Mutations in a nanobody against ureidoglycolate lyase

The target is ureidoglycolate lyase from Pseudomonadota, and the binder is a nanobody; residues in both are numbered sequentially along the chain shown.

Target sequence: MTTVLATTPASGGTPVLHRLSIQPLTAEAFARFGDVIESAGHAPIQINHGMTERYHALAQVDTGGAEGHALINLFHALPYELPLRLEEMERHPLGSQAFVPLQETPFIVVVAAAGESVQPCDLQAFVTNGRQGVNYHRGIWHHSLIALQASARFIVVDRGGPGHNCDVVAIGDGCGVLLELPDAG

Starting nanobody sequence: QVQLQESGGGLVQPGGSLRLSCAASGFTRLIKAMGWFRQAPGKEREFVAASLRKTGATNYADSVKGRFTISTDNAKNTVYLQMNSLNSGDTAVYYCAAHLGHYYTSSDLDDYGYWGQGTQVTVSS

Here is the predicted structure of the unmutated complex.
């Protein structure tokens, strides 16, 4: 559940600051946005004479139609500091986009269900445990990669091909949200 | 979200000049680049010029280098295209476009998410 603290906007259009709390990433909580790529919680298939465990079909790459193809990319990310003001979301209407860490490195994913616009109340934020990747399903609103550690590296699998494949919208007509660490328990 | 409005098109003689303007409104803080594309009848839309907002860096199609100049007024969220030494090959509808994403290839129309309605430029013989 996304927790958003909101006040009535001031007369004259002053934006209301909304807060977005972060919860642990789980496949159950993420299911309507995409897939969680992890070995935990899955039964592997033994292959190669017992020398390899295959975690089969954790995500499926969606490249749209016959004109699309899968790309394998590397991302080298700089870390963000929290609290972080988020102002925009992006989506890929022509395919999926997967992010798989190359080292144990936690990162934050911020998502909203498909739609024409994104309001602060539509957002959910998750932090990975460092061993999880994600695959955003086609058309799901997400924030660009939010790495938390120096030298964070990712394999990114997405769609190449013709057509416009990156829509960007402002959150809440420009008011944005403040992404914060959870309160200390 | 972002709206773009072109102006300044019209009829001009060969060798003449026109200045196009494109005003951006809405959530203009998200714009990373603005550019101009053009489409002649029966042809594909093609890149003309672009300007990066953060650095002011510019890029031009080879066919217009030295003749066209893109410039910006960031206070007015407006981009201009000064077109000099016009010839019949420049006859087209000119479109303003805005790029908001994180991947940028200035000449690739697929990178631009917001477009104006276009303004006609006609160079008469």
């Amino acid at each position: 559940m996304t927790t958003v603290l909101a006040t009535t906007p001031a007369s004259g259009g002053t934006p209301v600051l909304h807060r977005l709390s972060i919860q642990p990433l789980t496949a159950e909580a993420f299911a309507r946005f995409g897939d969680v790529i992890e070995s935990a919680g899955h039964a592997p298939i033994q292959i190669n004479h017992g020398m390899t465990e295959r975690y089969h079909a954790l995500a499926q790459v969606d490249t749209g139609g016959a004109e699309g193809h899968a790309l394998i990319n590397l991302f080298h990310a700089l870390p963000y500091e929290l609290p972080l003001r988020l102002e925009e979301m992006e989506r890929h209407p022509l395919g999926s986009q997967a992010f798989v860490p190359l080292q144990e490195t936690p990162f934050i994913v911020v998502v909203a269900a498909a739609g024409e616009s994104v309001q602060p109340c539509d957002l959910q934020a998750f932090v990975t445990n460092g061993r999880q990747g994600v695959n955003y399903h086609r058309g799901i609103w997400h924030h660009s990669l939010i790495a938390l550690q120096a030298s964070a590296r990712f394999i990114v699998v997405d769609r190449g091909g013709p057509g416009h494949n990156c829509d960007v919208v402002a959150i809440g007509d420009g008011c944005g949200v403040l992404l914060e660490l959870p309160d200390a328990g | 979200q972002v709206q773009l409005q072109e102006s300044g098109g019209g009829l001009v003689q060969p060798g003449g000049s026109l200045r196009l303007s494109c005003a951006a409104s809405g959530f203009t803080r998200l714009i990373k680049a603005m550019g101009w594309f053009r489409q002649a009848p029966g042809k594909e839309r093609e890149f003309v010029a672009a300007s990066l907002r953060k650095t002011g860096a510019t890029n031009y199609a080879d066919s217009v280098k030295g003749r066209f100049t893109i410039s910006t007024d960031n206070a007015k969220n407006t981009v201009y295209l000064q077109m000099n030494s016009l010839n019949s090959g420049d006859t087209a509808v000119y479109y303003c476009a805005a790029h908001l994403g994180h991947y940028y290839t200035s000449s690739d129309l697929d990178d631009y998410g917001y477009w104006g309605q276009g303004t006609q430029v006609t160079v008469s013989s």

Every structure and every change in binding described here comes from a structure prediction model's view of the interface; none of it was measured in the lab.

The first mutant carries p.Gly113Ala, in CDR3, the nanobody's third binding loop. In the starting design Gly113 only grazes the target's His164. The mutation is predicted to impair binding, so the starting design remains the best design so far. The model settles on no firm placement for Ala113. The change adds a single methyl group, and so slight a contact does not explain the loss.

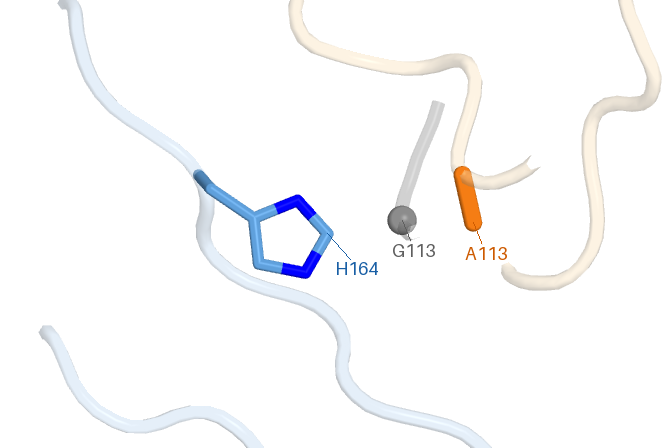
Close-up of p.Gly113Ala, with the old residue in gray, the new one in orange and the target's His164 in blue. Here and below, any dashes link polar atoms that lie close in one sampled model; the text counts only contacts that most of the models share.

The next mutant combines p.Arg29Thr + p.Ala57Ser. Arg29, in CDR1, forms a salt bridge with the target's Glu87, while Ala57, in CDR2, has no steady contact with the target. Together the mutations are computed to be unfavorable, and neither is kept. Neither new side chain is placed with confidence. Threonine is uncharged and cannot replace the salt bridge, which probably matters, although the pair was not tested separately.

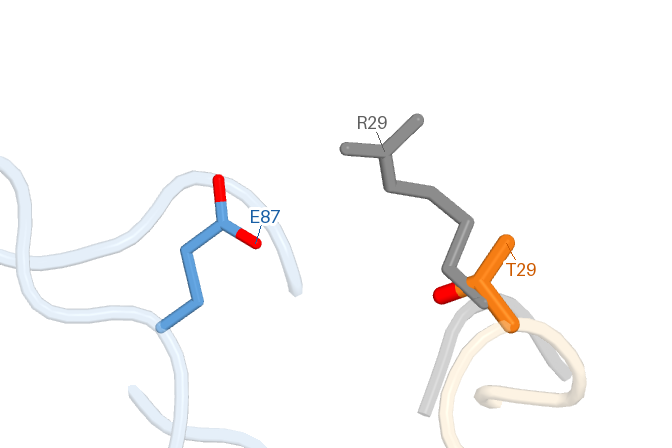
Close-up of p.Arg29Thr beside the target's Glu87.

In p.Leu100Trp, the mutation falls in CDR3, where Leu100 lies against the target's Val168, one greasy side chain on another. By the model, this mutant is less likely to bind than the best design so far, which stays unchanged. Where Trp100 would sit is left unclear. Tryptophan is also hydrophobic but far larger, so a plausible reading is that the space suits leucine better.

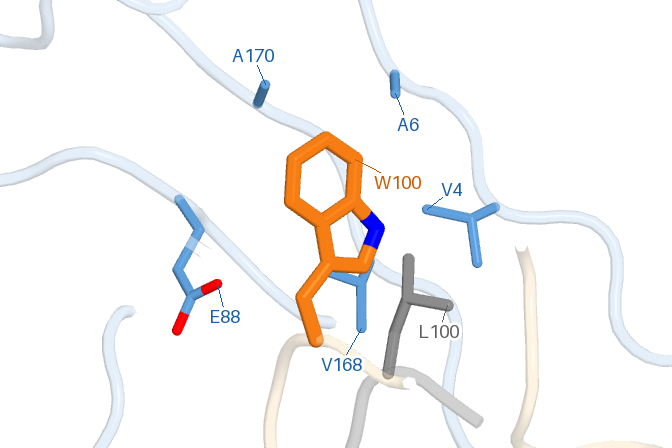
Close-up of p.Leu100Trp with the target's Val4, Ala6, Glu88, Val168 and Ala170.

Position 113 comes up again with p.Gly113Asn, this time exchanging glycine for a polar side chain that can hydrogen-bond. As before, Gly113 does little more than brush the target's His164. The mutation is predicted to impair binding and is not carried forward. The modelled position of Asn113 is uncertain, so the contacts give no clear reason.

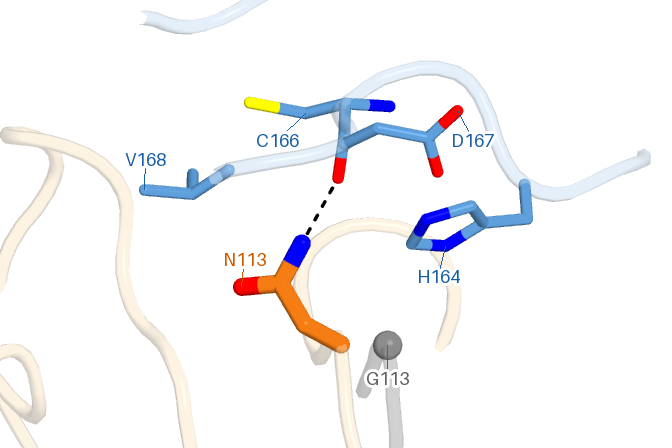
Close-up of p.Gly113Asn with the target's His164, Cys166, Asp167 and Val168.

Next door, p.Tyr112Leu replaces an aromatic CDR3 residue that has only a glancing contact with the target's His164. This mutant too is computed to be unfavorable, and Tyr112 stays. No reliable position emerges for Leu112. Leucine lacks tyrosine's ring and hydroxyl group, and losing them may matter, but the contact at stake is too small to account for the result.

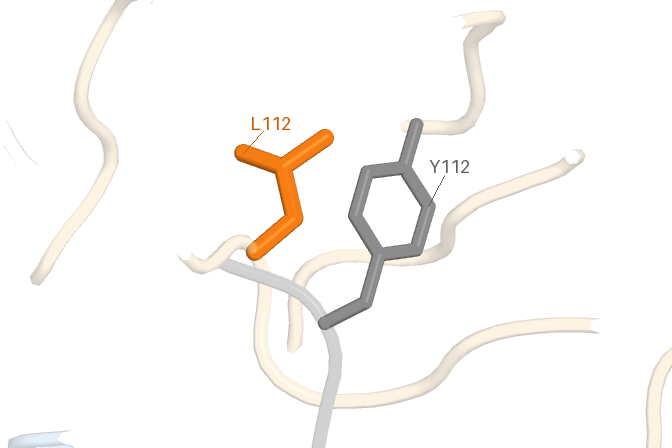
Close-up of p.Tyr112Leu, where no target residue is close enough to be drawn.

The next mutant joins p.Phe27His + p.Arg29Phe + p.Gly113Asn. In the best design so far, Phe27 of CDR1 rests on the target's Ala170, Asp173 and Gly174, Arg29 holds its salt bridge with Glu87, and Gly113 touches His164 lightly. The combination is predicted to improve binding and becomes the best design so far, so all three mutations are carried forward.

His27 keeps its contact with the target's Ala170 and Asp173 and adds a hydrogen bond to Asp173. Phe29 gives up the salt bridge but lies against Ala170 and Gly174. Asn113 now hydrogen-bonds to His164 and, through its side chain, to the backbone of Cys166. Elsewhere, the binder's Leu30 reaches Val169 and its Lys32 forms a salt bridge with Glu88, while Gln1 loses its contacts with Val169 and Ala170. The added polar contacts probably help, but the gain belongs to the set: p.Gly113Asn alone was unfavorable in the starting design, and the two CDR1 mutations were not separated.

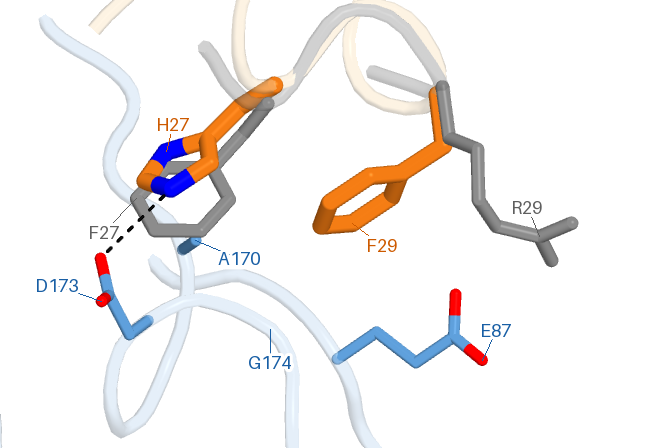
Close-up of p.Phe27His + p.Arg29Phe with the target's Glu87, Ala170, Asp173 and Gly174.

Now p.His27Lys + p.Phe29Glu + p.Asp110Asn are made together. His27 and Phe29 have the CDR1 contacts just described. Asp110, in CDR3, hydrogen-bonds through its side chain to the backbone of the target's Gly163 and packs against that residue, while its own backbone hydrogen-bonds to His164. The mutant is, by the model, much less likely to bind, and the best design so far is kept. None of the three new side chains has a dependable position. Glu29 puts a negative charge where Arg29 once paired with the target's negative Glu87, so repulsion is a likely contributor, though the three effects cannot be divided.

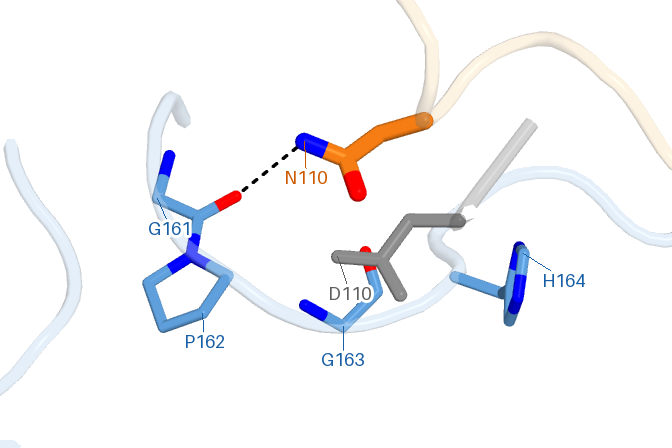
Close-up of p.Asp110Asn with the target's Gly161, Pro162, Gly163 and His164.

In p.Tyr114Asn, a large aromatic residue of CDR3 becomes a small polar one. Tyr114 hydrogen-bonds to the backbone of the target's Val168 in the starting design, but in the best design so far it has no steady contact with the target. The mutation is predicted to improve binding and is carried forward. Asn114 makes no steady contact with the target either, so the interface does not show why it helps.

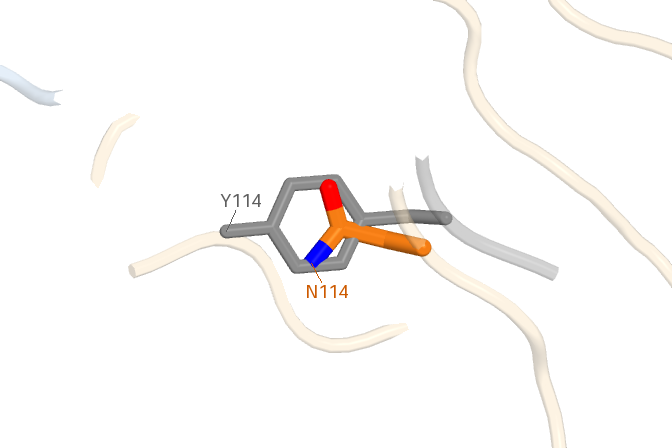
Close-up of p.Tyr114Asn, with no target residue close enough to be drawn.

The following mutant has p.His27Phe + p.Phe29Ser + p.Lys54Arg. His27 lies against the target's Ala170 and hydrogen-bonds to Asp173; Phe29 covers Glu87, Ala170 and Gly174; Lys54, in CDR2, has no steady target contact. The combination is computed to be strongly unfavorable and is dropped. Phe27 does rest on Ala170, Asp173 and Gly174, and Gln1 regains its contacts with Val169 and Ala170, yet Ser29 touches nothing steadily. A small polar serine cannot cover the surface that phenylalanine did, which may explain much of the loss, but no single mutation is isolated here.

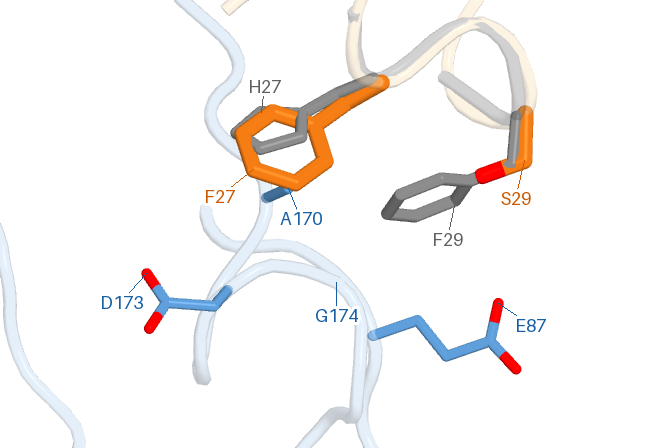
Close-up of p.His27Phe + p.Phe29Ser with the target's Glu87, Ala170, Asp173 and Gly174.

With p.Asp110Ile, position 110 is changed by itself. Asp110 holds the target's Gly163 through a side-chain hydrogen bond to its backbone and reaches His164 with a backbone hydrogen bond of its own. The mutation is predicted to impair binding severely, and Asp110 stays. Ile110 still packs on Gly163, and Leu30 gains a contact with Val168, but both hydrogen bonds are gone. Isoleucine's side chain is purely hydrocarbon and cannot hydrogen-bond, so the lost polar contact is the likely reason.

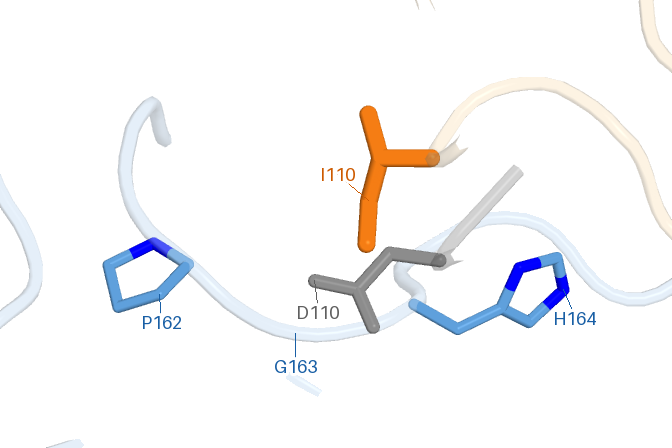
Close-up of p.Asp110Ile with the target's Pro162, Gly163 and His164.

Two CDR3 positions change in p.Gly101Trp + p.Asn113Met. Gly101 lightly touches the target's Cys166 and Val168, and the side chain of Asn113 hydrogen-bonds to the backbone of Cys166. By the model, this mutant is far less likely to bind, and neither mutation is kept. Neither new residue is placed convincingly. Tryptophan is vastly bigger than glycine, so crowding is a reasonable guess, but the loss of asparagine's polar group could contribute just as well.

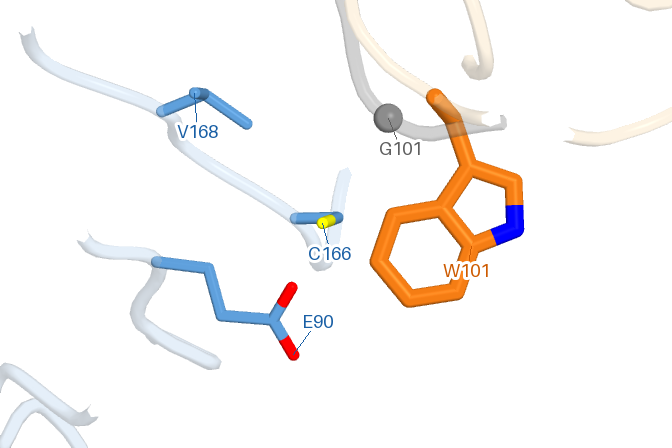
Close-up of p.Gly101Trp, laid onto the earlier design's pose, with the target's Glu90, Cys166 and Val168.

In CDR1, p.Leu30Gln alters a residue that lies against the target's Glu88, Val169 and Ala170. The mutation is computed to be highly unfavorable, and Leu30 remains. The model offers no trustworthy position for Gln30. Glutamine is similar in size but polar, so the likely cost is the loss of a hydrophobic contact with Val169 and Ala170.

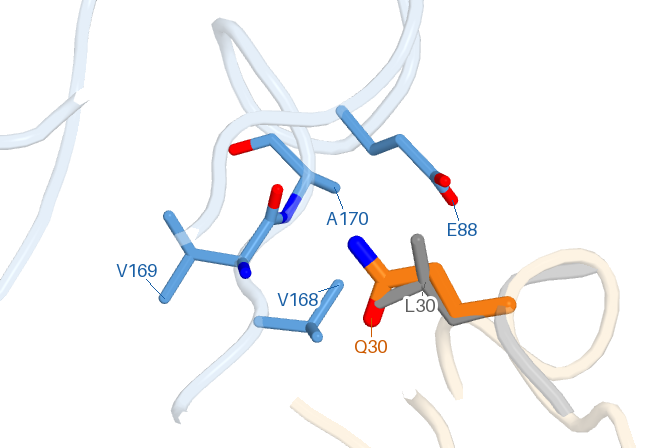
Close-up of p.Leu30Gln, laid onto the earlier design's pose, with the target's Glu88, Val168, Val169 and Ala170.

The same leucine, with the same contacts, is replaced by an acidic residue in p.Leu30Glu. This mutation is also predicted to impair binding by a wide margin, and the best design so far is unchanged. Glu30 has no settled position. Like glutamine, it is polar where leucine was greasy; its negative charge near the target's Glu88 may add to the problem.

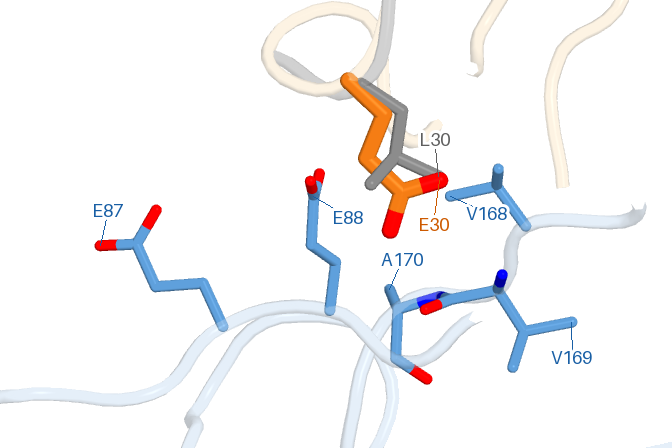
Close-up of p.Leu30Glu, laid onto the earlier design's pose, with the target's Glu87, Glu88, Val168, Val169 and Ala170.

The pair p.Leu52Ala + p.His99Asn changes one residue in CDR2 and one in CDR3, neither in steady contact with the target. Together they are predicted to improve binding, and both are carried forward. Ala52 and Asn99 make no steady contact either. The contacts therefore do not explain the gain, nor show which mutation matters.

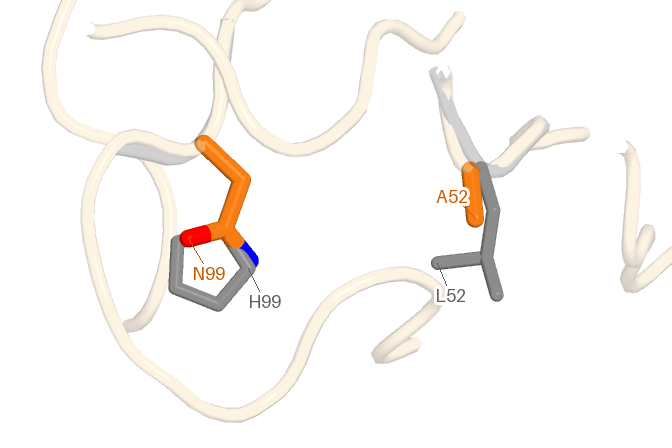
Close-up of p.Leu52Ala + p.His99Asn, with no target residue close enough to be drawn.

Next come p.Leu100Asn + p.Asn113Arg, both in CDR3. Leu100 packs against the target's Val168, while Asn113 lies on His164 and hydrogen-bonds to the backbone of Cys166. The mutant is computed to be very unfavorable, and both original residues stay. Neither replacement finds a clear place. Asn100 would set a polar group against hydrophobic Val168, a probable part of the loss, but the share due to Arg113 is unknown.

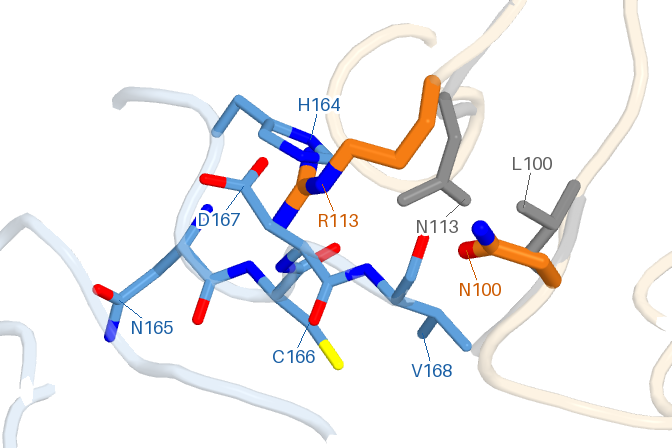
Close-up of p.Leu100Asn + p.Asn113Arg, laid onto the earlier design's pose, with the target's His164, Asn165, Cys166, Asp167 and Val168.

In p.Tyr112Thr, the CDR3 tyrosine that skims the target's His164 becomes a much smaller residue. The mutation is predicted to impair binding greatly, so Tyr112 is retained. Thr112 is not positioned reliably. Threonine keeps a hydroxyl group but lacks the aromatic ring, as leucine did, so the ring may be what counts, perhaps by supporting the loop more than by touching the target.

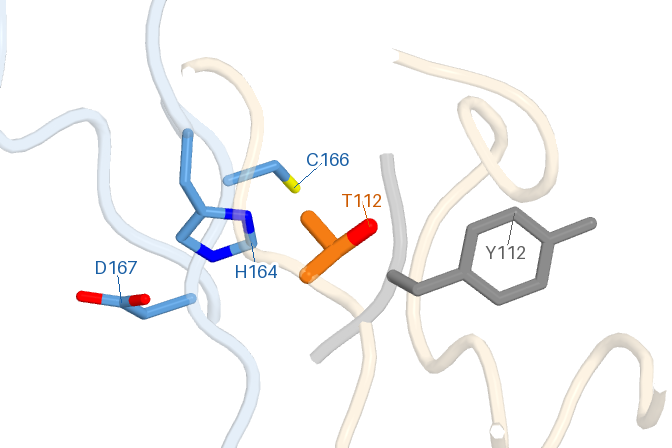
Close-up of p.Tyr112Thr, laid onto the earlier design's pose, with the target's His164, Cys166 and Asp167.

The best design overall carries p.Phe27His + p.Arg29Phe + p.Leu52Ala + p.His99Asn + p.Gly113Asn + p.Tyr114Asn. It is predicted to bind far better than the starting design, though confidence in its modelled interface is only moderate.

Final nanobody sequence: QVQLQESGGGLVQPGGSLRLSCAASGHTFLIKAMGWFRQAPGKEREFVAASARKTGATNYADSVKGRFTISTDNAKNTVYLQMNSLNSGDTAVYYCAANLGHYYTSSDLDDYNNWGQGTQVTVSS

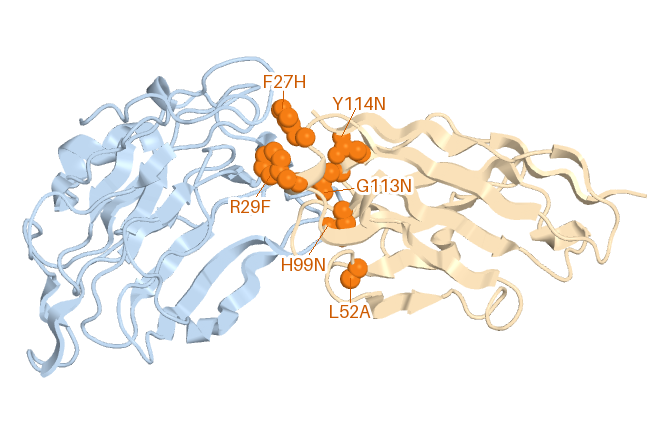
The whole final complex, with the target in pale blue, the nanobody in pale orange and the side chains that differ from the start as orange spheres.

For this target, the predictions favor a binder that combines a hydrophobic CDR1 contact with well-placed polar groups. Leu30 is the clearest case: it meets the target's Glu88, Val169 and Ala170, and both polar replacements are strongly unfavorable. Beside it, Phe29 covers Glu87, Ala170 and Gly174, and His27 meets Ala170 and Asp173. An aromatic residue at 29 and histidine at 27 look favorable, but only as part of combinations. Lys32 and His102 pair with the target's acidic Glu88 and Glu90, by a salt bridge and a hydrogen bond respectively; neither was varied, so their importance is untested.

In CDR3, the predictions favor keeping Asp110 for its hydrogen bond to the backbone of Gly163, and a medium-sized hydrophobic residue at 100 against Val168. Asn113 suits the final design, where it reaches His164 and the backbone of Cys166, but its value depends on context, since it was unfavorable alone in the starting design. Tyr112 is best left aromatic, although its contact is slight.

What to avoid, by the same predictions, is a polar residue at 30, a hydrocarbon side chain at 110 and tryptophan at 100. Acidic residues near Glu87 and Glu88, and bulk at Gly101, also look risky, with less certainty. Finally, the gains that came with changes at 52, 99 and 114 are a reminder that residues without steady target contact can still matter, for reasons the modelled contacts do not reveal.